A binder for this site had to cover greasy helical side chains while accommodating the charged and polar groups around them, and burying a polar group without a partner costs energy. The target was an Hpt domain-containing protein from Mariprofundus sp. NF, and the binder was an 85-residue miniprotein. All structures were computed, and every effect on binding came from a calculated interface score rather than an experiment.

Target sequence: MREGVVAGMDSGLTTSALLDDEKLASLFTMIRAPGKREQLICAFESSGSEHVEKLKLAVAQNDREAFFKRLHSLKGSAGTMALCGLVAICSLREDDEHPLTVSQMSTCAKVVEEVYQHSCSLLRDYQKSSVL

Starting binder: MSREELEEILRFFAEKNPRLYQHVMKLGEKIGREKFEELFAKAVEKQMEKAAGEEGEEPDDKLVRILRVAVLDYIELVEEYLASQ

The two are predicted to dock like this:
Amino acid sequence: MREGVVAGMDSGLTTSALLDDEKLASLFTMIRAPGKREQLICAFESSGSEHVEKLKLAVAQNDREAFFKRLHSLKGSAGTMALCGLVAICSLREDDEHPLTVSQMSTCAKVVEEVYQHSCSLLRDYQKSSVL
Amino acid sequence: MSREELEEILRFFAEKNPRLYQHVMKLGEKIGREKFEELFAKAVEKQMEKAAGEEGEEPDDKLVRILRVAVLDYIELVEEYLASQ
């Protein structure tokens, strides 16, 4: 992250790192009605919020099965919305031979939550800047 | 590991998983190049050692898997470093 720049600082990640705007534009071209675009974003926000909360719960319970289930569910939802950064963060396979530690799962969940929140902000920014 | 080896690994990472690579590099900006190289190399070396001797996996796929887990260790090391400052 660039530090020391006056107000208007980049929050650490570029839009192109988190959102595939060509893919999102293609999706929104198929869905022309602004009300339906809003419904799609709201659905993602709702389901994504639940996945993030359940992911954090899985970490607290040391429930590895639930952790990967929620991680992979969020990956799917993010992919639908062209949120390539969130997809990348959520692309982690369970390895029974080298299971993640609780610390590693906790770290993953924190990063996922941060990127999820930023991704939602980018979807709303894109919506505001689009035609109409 | 040597700087040359680290640079080769970073080029591979940027090619195979550019989105995750971008997250790693952005975090590295917070701690400066020298500390980034130290902590990232440490995380990668740890995972490479754990995977040493494993067979039957295509080498590129193995390195992708190693890097994916190493990123979690790297993030933890960065958080610990920043907390100590």
């Amino acid at each position: 992250m660039r530090e020391g720049v006056v107000a208007g600082m980049d929050s650490g990640l570029t839009t192109s790192a988190l959102l595939d705007d060509e893919k999102l534009a293609s999706l929104f071209t198929m869905i022309r009605a602004p009300g339906k675009r809003e419904q799609l974003i709201c659905a993602f926000e709702s389901s994504g919020s639940e996945h993030v909360e359940k992911l954090k719960l899985a970490v607290a319970q040391n429930d590895r099965e639930a952790f990967f289930k929620r991680l992979h569910s969020l990956k799917g939802s993010a992919g639908t919305m062209a949120l390539c950064g969130l997809v990348a963060i959520c692309s982690l396979r369970e390895d029974d031979e080298h299971p993640l530690t609780v610390s590693q799962m906790s770290t993953c969940a924190k990063v996922v939550e941060e990127v999820y929140q930023h991704s939602c902000s980018l979807l709303r920014d894109y919506q505001k800047s689009s035609v109409l | 590991m040597s700087r040359e080896e680290l640079e080769e690994i970073l080029r591979f990472f940027a090619e195979k998983n550019p989105r995750l690579y971008q997250h790693v590099m952005k975090l590295g900006e917070k701690i400066g190049r020298e500390k980034f190289e130290e902590l990232f190399a440490k995380a990668v070396e740890k995972q490479m050692e754990k995977a040493a001797g494993e067979e039957g996996e295509e080498p590129d796929d193995k390195l992708v898997r190693i890097l994916r887990v190493a990123v979690l260790d790297y993030i933890e090391l960065v958080e610990e470093y920043l907390a100590s400052q």

The first candidate carried Arg19Phe/Lys26Ser/Arg68Tyr. On binder helix 2, Arg19 had hydrogen-bonded to the target's Ser16 backbone and touched its Cys84 and Ala88, while Lys26 lay against its Leu13. On helix 4, Arg68 had bonded to the target's Ile89 and Ser91 backbones and touched Leu92. The candidate was superior by the score and became the incumbent. In a shifted pose, Phe19 met target Leu18, Ile89 and Val115, Ser26 grazed Met9, and Tyr68 kept the Ile89 bond while covering Ile89, Leu92 and Cys108. Aromatic rings plausibly suited this nonpolar surface, although no edit was isolated.

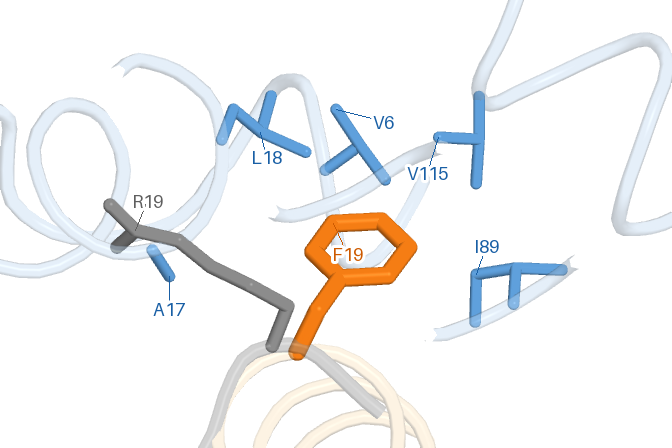
Arg19Phe near target Leu18, Ile89 and Val115, with the old binder laid onto the new pose, the old side chain gray, the new one orange and target residues blue. In every panel, a dashed line is a polar contact in that particular model; the text counts only contacts that most of the models share.

His23Phe/Tyr68Leu/Leu72Ser changed a histidine that grazed target Glu114, the new tyrosine, and a helix 4 leucine resting on target Gln104, Thr107 and Cys108. These edits were expected to hurt greatly. The binder could not be placed reliably, so its contacts were unknown, but shrinking two neighboring side chains may have removed essential packing.

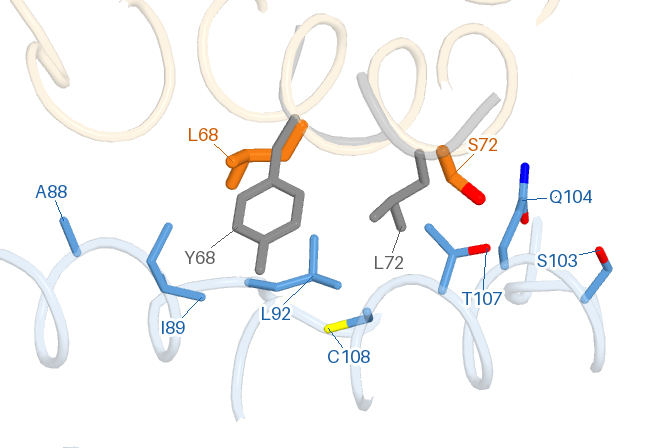
Tyr68Leu/Leu72Ser laid onto the earlier pose, near target Ile89, Leu92, Thr107 and Cys108.

Asp73Glu lengthened a helix 4 side chain that hydrogen-bonded to target Gln104. By the score, it was far inferior. The pose moved and Glu73 only brushed Gln104, suggesting that an extra methylene misplaced the carboxylate.

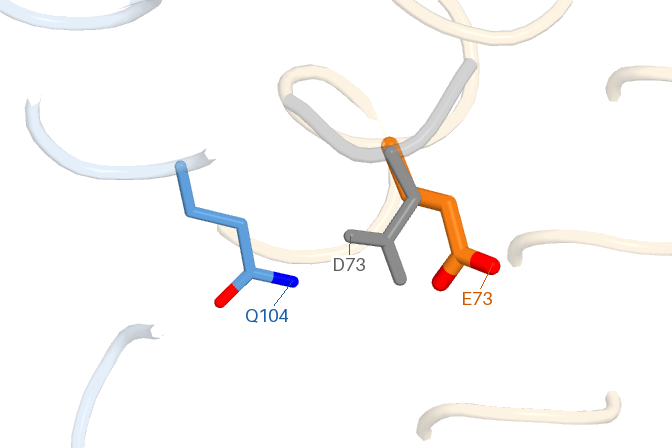
Asp73Glu beside target Gln104.

Phe19Met/Ile75Leu/Glu76Leu replaced the ring on target Leu18, Ile89 and Val115, along with two helix 4 residues: Ile75, against target Thr107, and Glu76, bonded to Ser103 and Thr107. The combination was expected to hurt. The binder docked differently, with Met19 on target Ser91, Leu75 on Ala17 and Leu18, and Leu76 on His118. The replaced residues may together have held the earlier orientation.

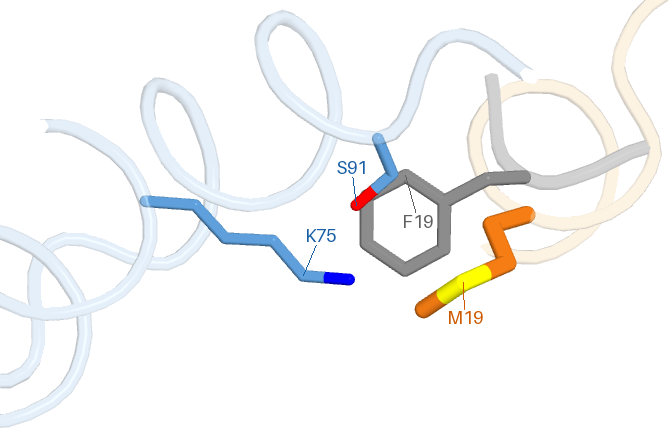
Phe19Met near target Lys75 and Ser91, with the old binder laid onto the new pose.

In Glu54Ala/Val69Gln/Glu76Leu, the loop residue Glu54 had bonded to target His98 near the acidic Asp95 and Glu97, Val69 on helix 4 had touched target Leu100, and Glu76 had bonded to target Ser103 and Thr107. This candidate scored as far inferior. The pose shifted, and none of the replacements held a steady contact. A polar amide was probably a poor partner for Leu100, and leucine could not supply the glutamate's hydrogen bonds.

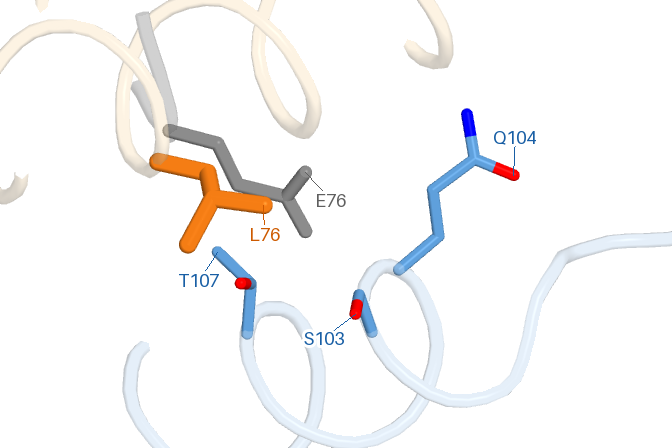
Glu76Leu near target Ser103, Gln104 and Thr107.

Val69Ile added one carbon to the side chain touching target Leu100. The edit was expected to help, and it joined the incumbent. Ile69 still met Leu100, but the pose adjusted: binder Arg65 traded its salt bridge with target Asp95 for packing on Arg93, to which the backbone of binder Asp61 now bonded. The larger branched side chain may have filled the space more snugly.

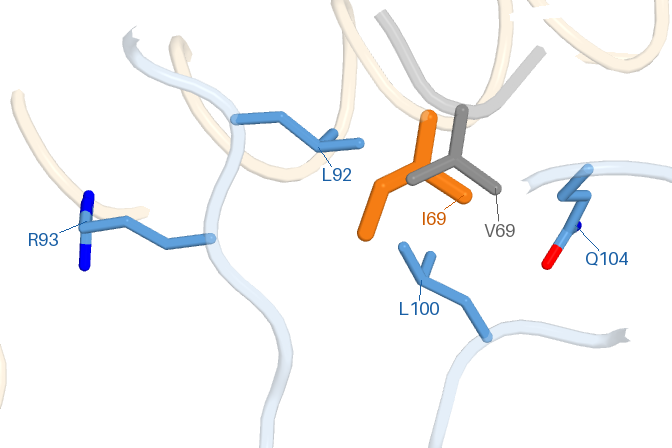
Val69Ile among target Leu92, Arg93, Leu100 and Gln104.

Leu27Ile/Tyr68Lys altered a helix 2 leucine with no lasting target contact and the tyrosine covering target Ile89 and Leu92. The pair was expected to hurt badly. Ile27 remained uninvolved, while Lys68 touched Leu92 and bonded to the Ser91 backbone but left Ile89. A thin, charged chain probably covered that patch poorly, though position 27 could also have affected the fold.

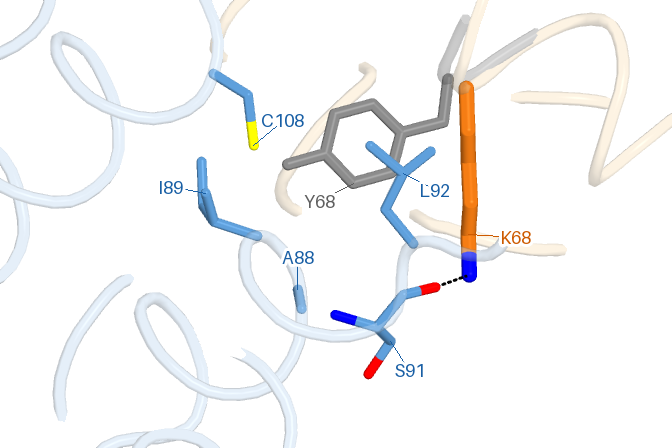
Tyr68Lys near target Ile89, Ser91 and Leu92.

Glu54Asp/Leu72Ile shortened the loop residue touching target Asp95 and His98 and reshaped the leucine spanning target Leu92, Gln104, Thr107 and Cys108. The score placed this candidate far below the incumbent. Asp54 lost the His98 bond and sat near the like-charged Glu97, while Ile72 reached only Gln104 and Thr107. Branching nearer the backbone may have cost useful reach.

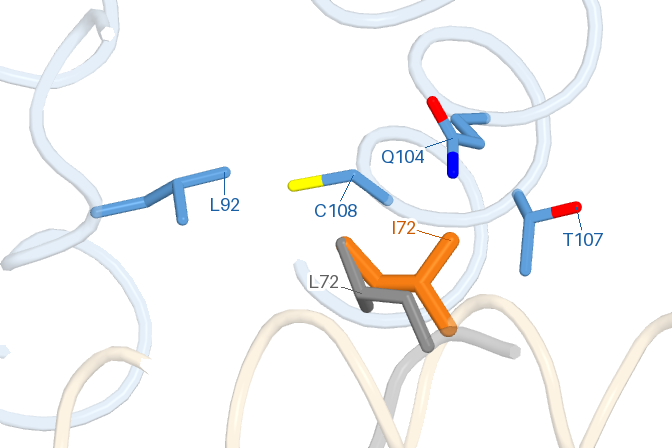
Leu72Ile near target Leu92, Gln104, Thr107 and Cys108.

Next came Ser26Ile/Arg65Tyr/Glu76Asn. Ser26 had skimmed target Ser11 and Gly12, Arg65 on helix 4 had lain against target Arg93 and Glu94, and Glu76 had bonded to target Ser103. The result was inferior by the score. Yet Ile26 packed on target Met9, Tyr65 met Leu92, Arg93, Asp95 and the His98 backbone, and Asn76 bonded to Ser103 and Thr107. Loss of the salt bridge between binder Glu57 and target Arg93 may have contributed, but the contacts offered no clear explanation.

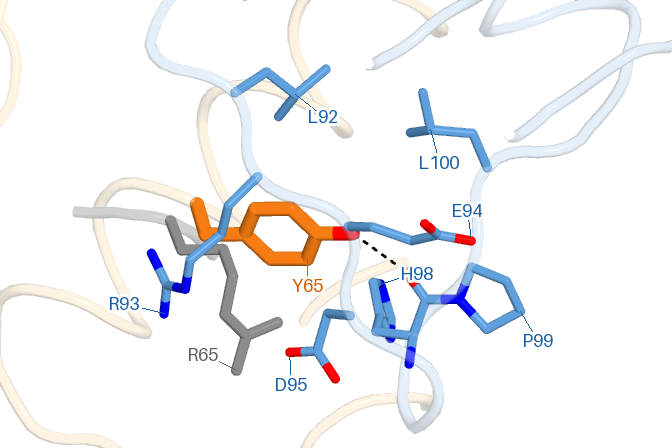
Arg65Tyr beside target Leu92, Arg93, Asp95 and His98.

Gln22Val/Ile69Met changed a helix 2 glutamine that lightly touched target Gly12, Leu13, Thr14 and Ala17, plus the isoleucine on target Leu100. A large loss in binding was expected. Val22 only grazed Leu13. Met69 retained Leu100, but the pose shifted and binder Asp61 and Arg65 lost their contacts with target Arg93. Flexible methionine may have seated helix 4 less firmly, although valine could share the blame.

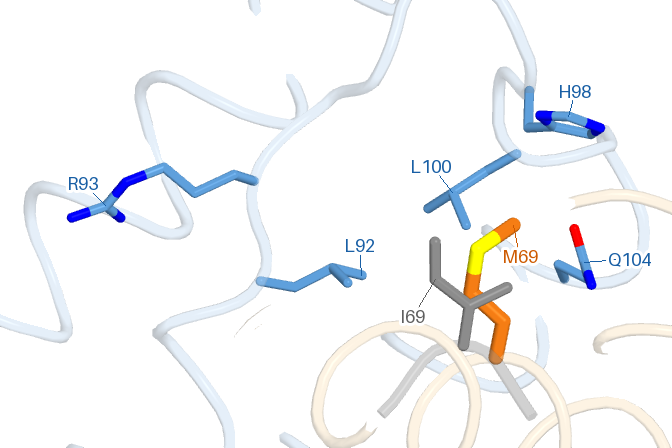
Ile69Met near target Leu92, Arg93 and Leu100.

Ser26Glu put a charge where serine had skimmed target Ser11 and Gly12. It was expected neither to help nor to hurt, and the incumbent stayed. Glu26 merely brushed target Gly8, as would fit an exposed position at the rim.

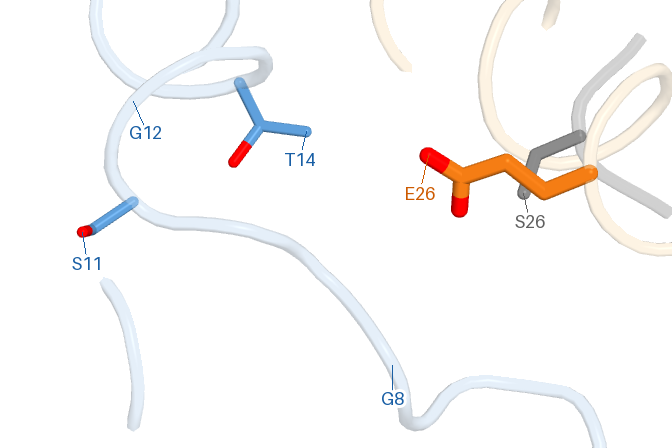
Ser26Glu near target Gly8, Ser11 and Gly12.

Arg65Tyr/Asp73Ser replaced the arginine against target Arg93 and Glu94 and the aspartate bonded to target Gln104. This candidate was far inferior by the score. In a shifted pose, Tyr65 packed on target Leu92, Arg93 and Asp95, and Ser73 still bonded to Gln104. As in the earlier Tyr65 candidate, binder Glu57 lost its salt bridge, so the ring may have disturbed the loop contacts.

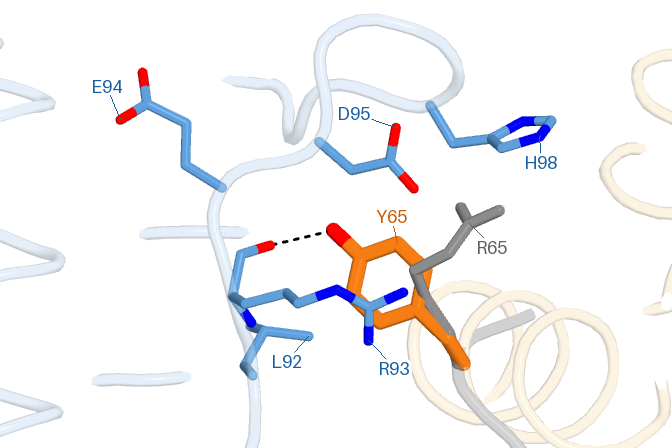
Arg65Tyr beside target Leu92, Arg93, Glu94 and Asp95.

Glu54Leu/Glu57Ile/Glu76Gln removed three acids, whose target partners had included His98, Arg93 and Ser103, respectively. The score was essentially unchanged, and the edits were not kept. Both loop replacements lost steady contact, Gln76 bonded to target Thr107, and binder Arg65 found the target's Arg93 and His98 backbones. These bonds may have compensated, but the Glu57 salt bridge was evidently dispensable here, weakening it as an explanation for the Tyr65 results.

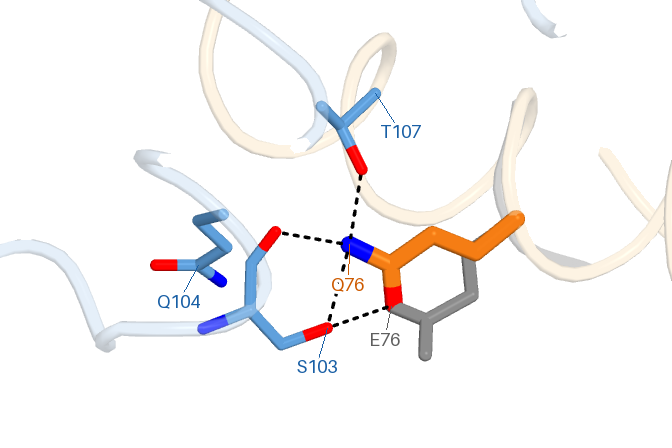
Glu76Gln near target Ser103, Gln104 and Thr107.

Tyr21Phe/His23Tyr changed two helix 2 residues: Tyr21 had no steady target contact, and His23 just reached target Leu13. Together the edits were expected to help, and both entered the incumbent. Phe21 stayed clear of the target, whereas Tyr23 packed on its Leu13 and Val111 and hydrogen-bonded to Glu114. Binder Phe19 also gained target Ala17 and Ala88. A ring tipped with a hydroxyl plausibly suited this border between greasy and charged surface, although neither edit was tested alone.

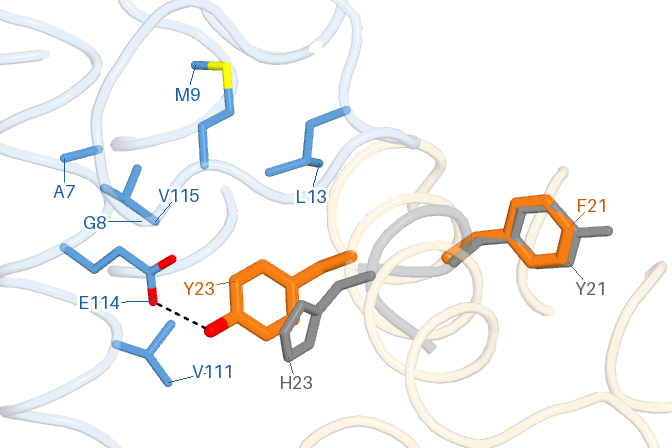
Tyr21Phe/His23Tyr near target Leu13, Val111 and Glu114.

Met25Ala/Tyr68Arg trimmed a helix 2 methionine without a steady target partner and replaced the ring on target Ile89 and Leu92. By the score, the candidate was inferior. Ala25 also lacked a partner, and Arg68 lay on target Ser91 and Leu92, bonding to the Ser91 backbone. Like lysine, it left Ile89, which again suggested that the ring mattered.

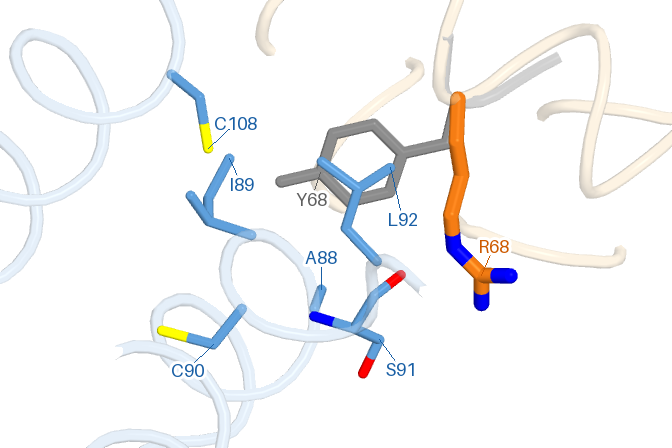
Tyr68Arg near target Ile89, Ser91 and Leu92.

Arg11Glu reversed a charge on helix 1, where arginine had made no lasting target contact. The edit was expected to hurt. Glu11 made none either, although binder Arg65 stopped packing on target Arg93. The contacts did not explain the loss, which might have reflected the fold or long-range electrostatics.

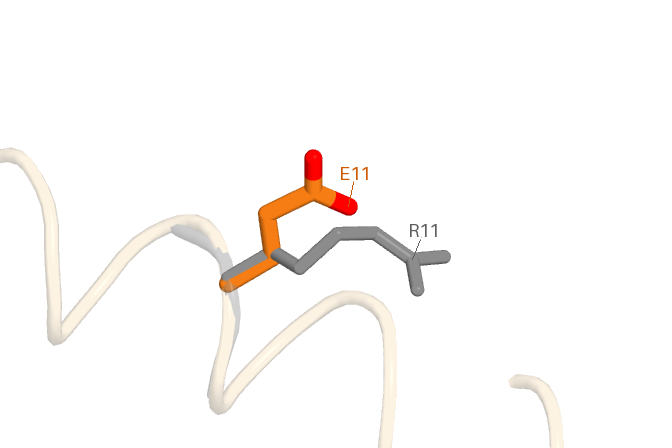
Arg11Glu, with no target residue close enough to be drawn.

Glu54Met replaced the loop acid that bonded to target His98 beside Asp95. It scored about level with the incumbent and was not retained. Met54 packed on target Glu97 and His98, while binder Arg65 gained backbone bonds and binder Gln22 and Tyr23 each lost a hydrogen bond. Gains and losses may have cancelled.

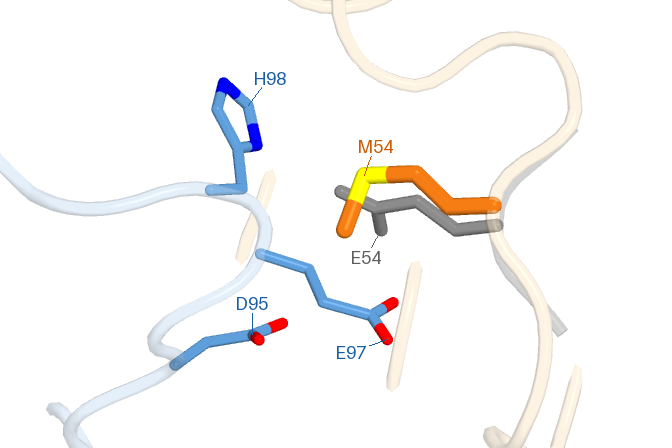
Glu54Met near target Asp95, Glu97 and His98.

Gln22Ser/Ile75Val shortened the glutamine, which by then packed on target Leu13 and bonded to Thr14, and the isoleucine against target Thr107. These edits were expected to hurt. Ser22 reached only target Gly12, Val75 kept Thr107, and binder Ile69 lost target Leu100. The shorter side chains probably left the interface looser.

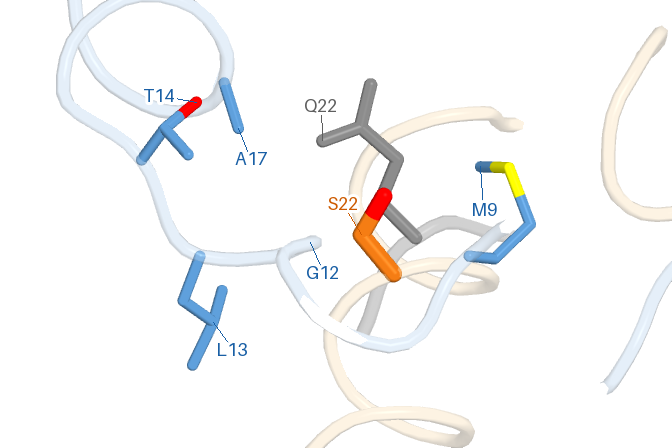
Gln22Ser near target Gly12, Leu13 and Thr14.

The best design overall carried Arg19Phe/Tyr21Phe/His23Tyr/Lys26Ser/Arg68Tyr/Val69Ile. It was far superior to the start by the score, with a confidently predicted interface.

Final binder: MSREELEEILRFFAEKNPFLFQYVMSLGEKIGREKFEELFAKAVEKQMEKAAGEEGEEPDDKLVRILYIAVLDYIELVEEYLASQ

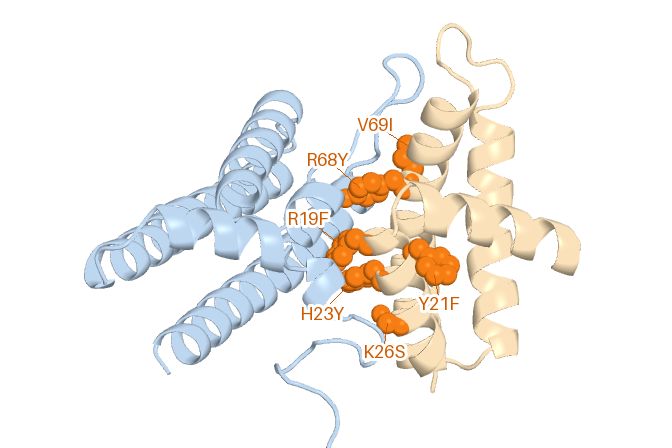
The final complex, with the target pale blue, the binder pale orange and side chains that differ from the start as orange spheres.

For this target, the predictions favored three aromatic anchors: binder Phe19 on the target's Leu18, Ile89 and Val115, Tyr23 between its Leu13, Val111 and Glu114, and Tyr68 over its Ile89 and Leu92. They favored closely fitted aliphatic side chains on helix 4, with Ile69 on target Leu100, Leu72 reaching Leu92 and Cys108, and Ile75 on Thr107. Around these, they favored polar groups of suitable length: binder Gln22 for target Thr14, Asp73 for Gln104, and a hydrogen-bonding residue at 76 for Ser103 or Thr107. Binder positions 26, 54 and 57 appeared more tolerant.

The predictions argued against glutamate at binder positions 11 and 73. Less directly, because these edits came in combinations, they disfavored basic side chains at 68, tyrosine at 65, glutamine or methionine at 69, serine or isoleucine at 72, shorter residues at 22 and leucine at 76.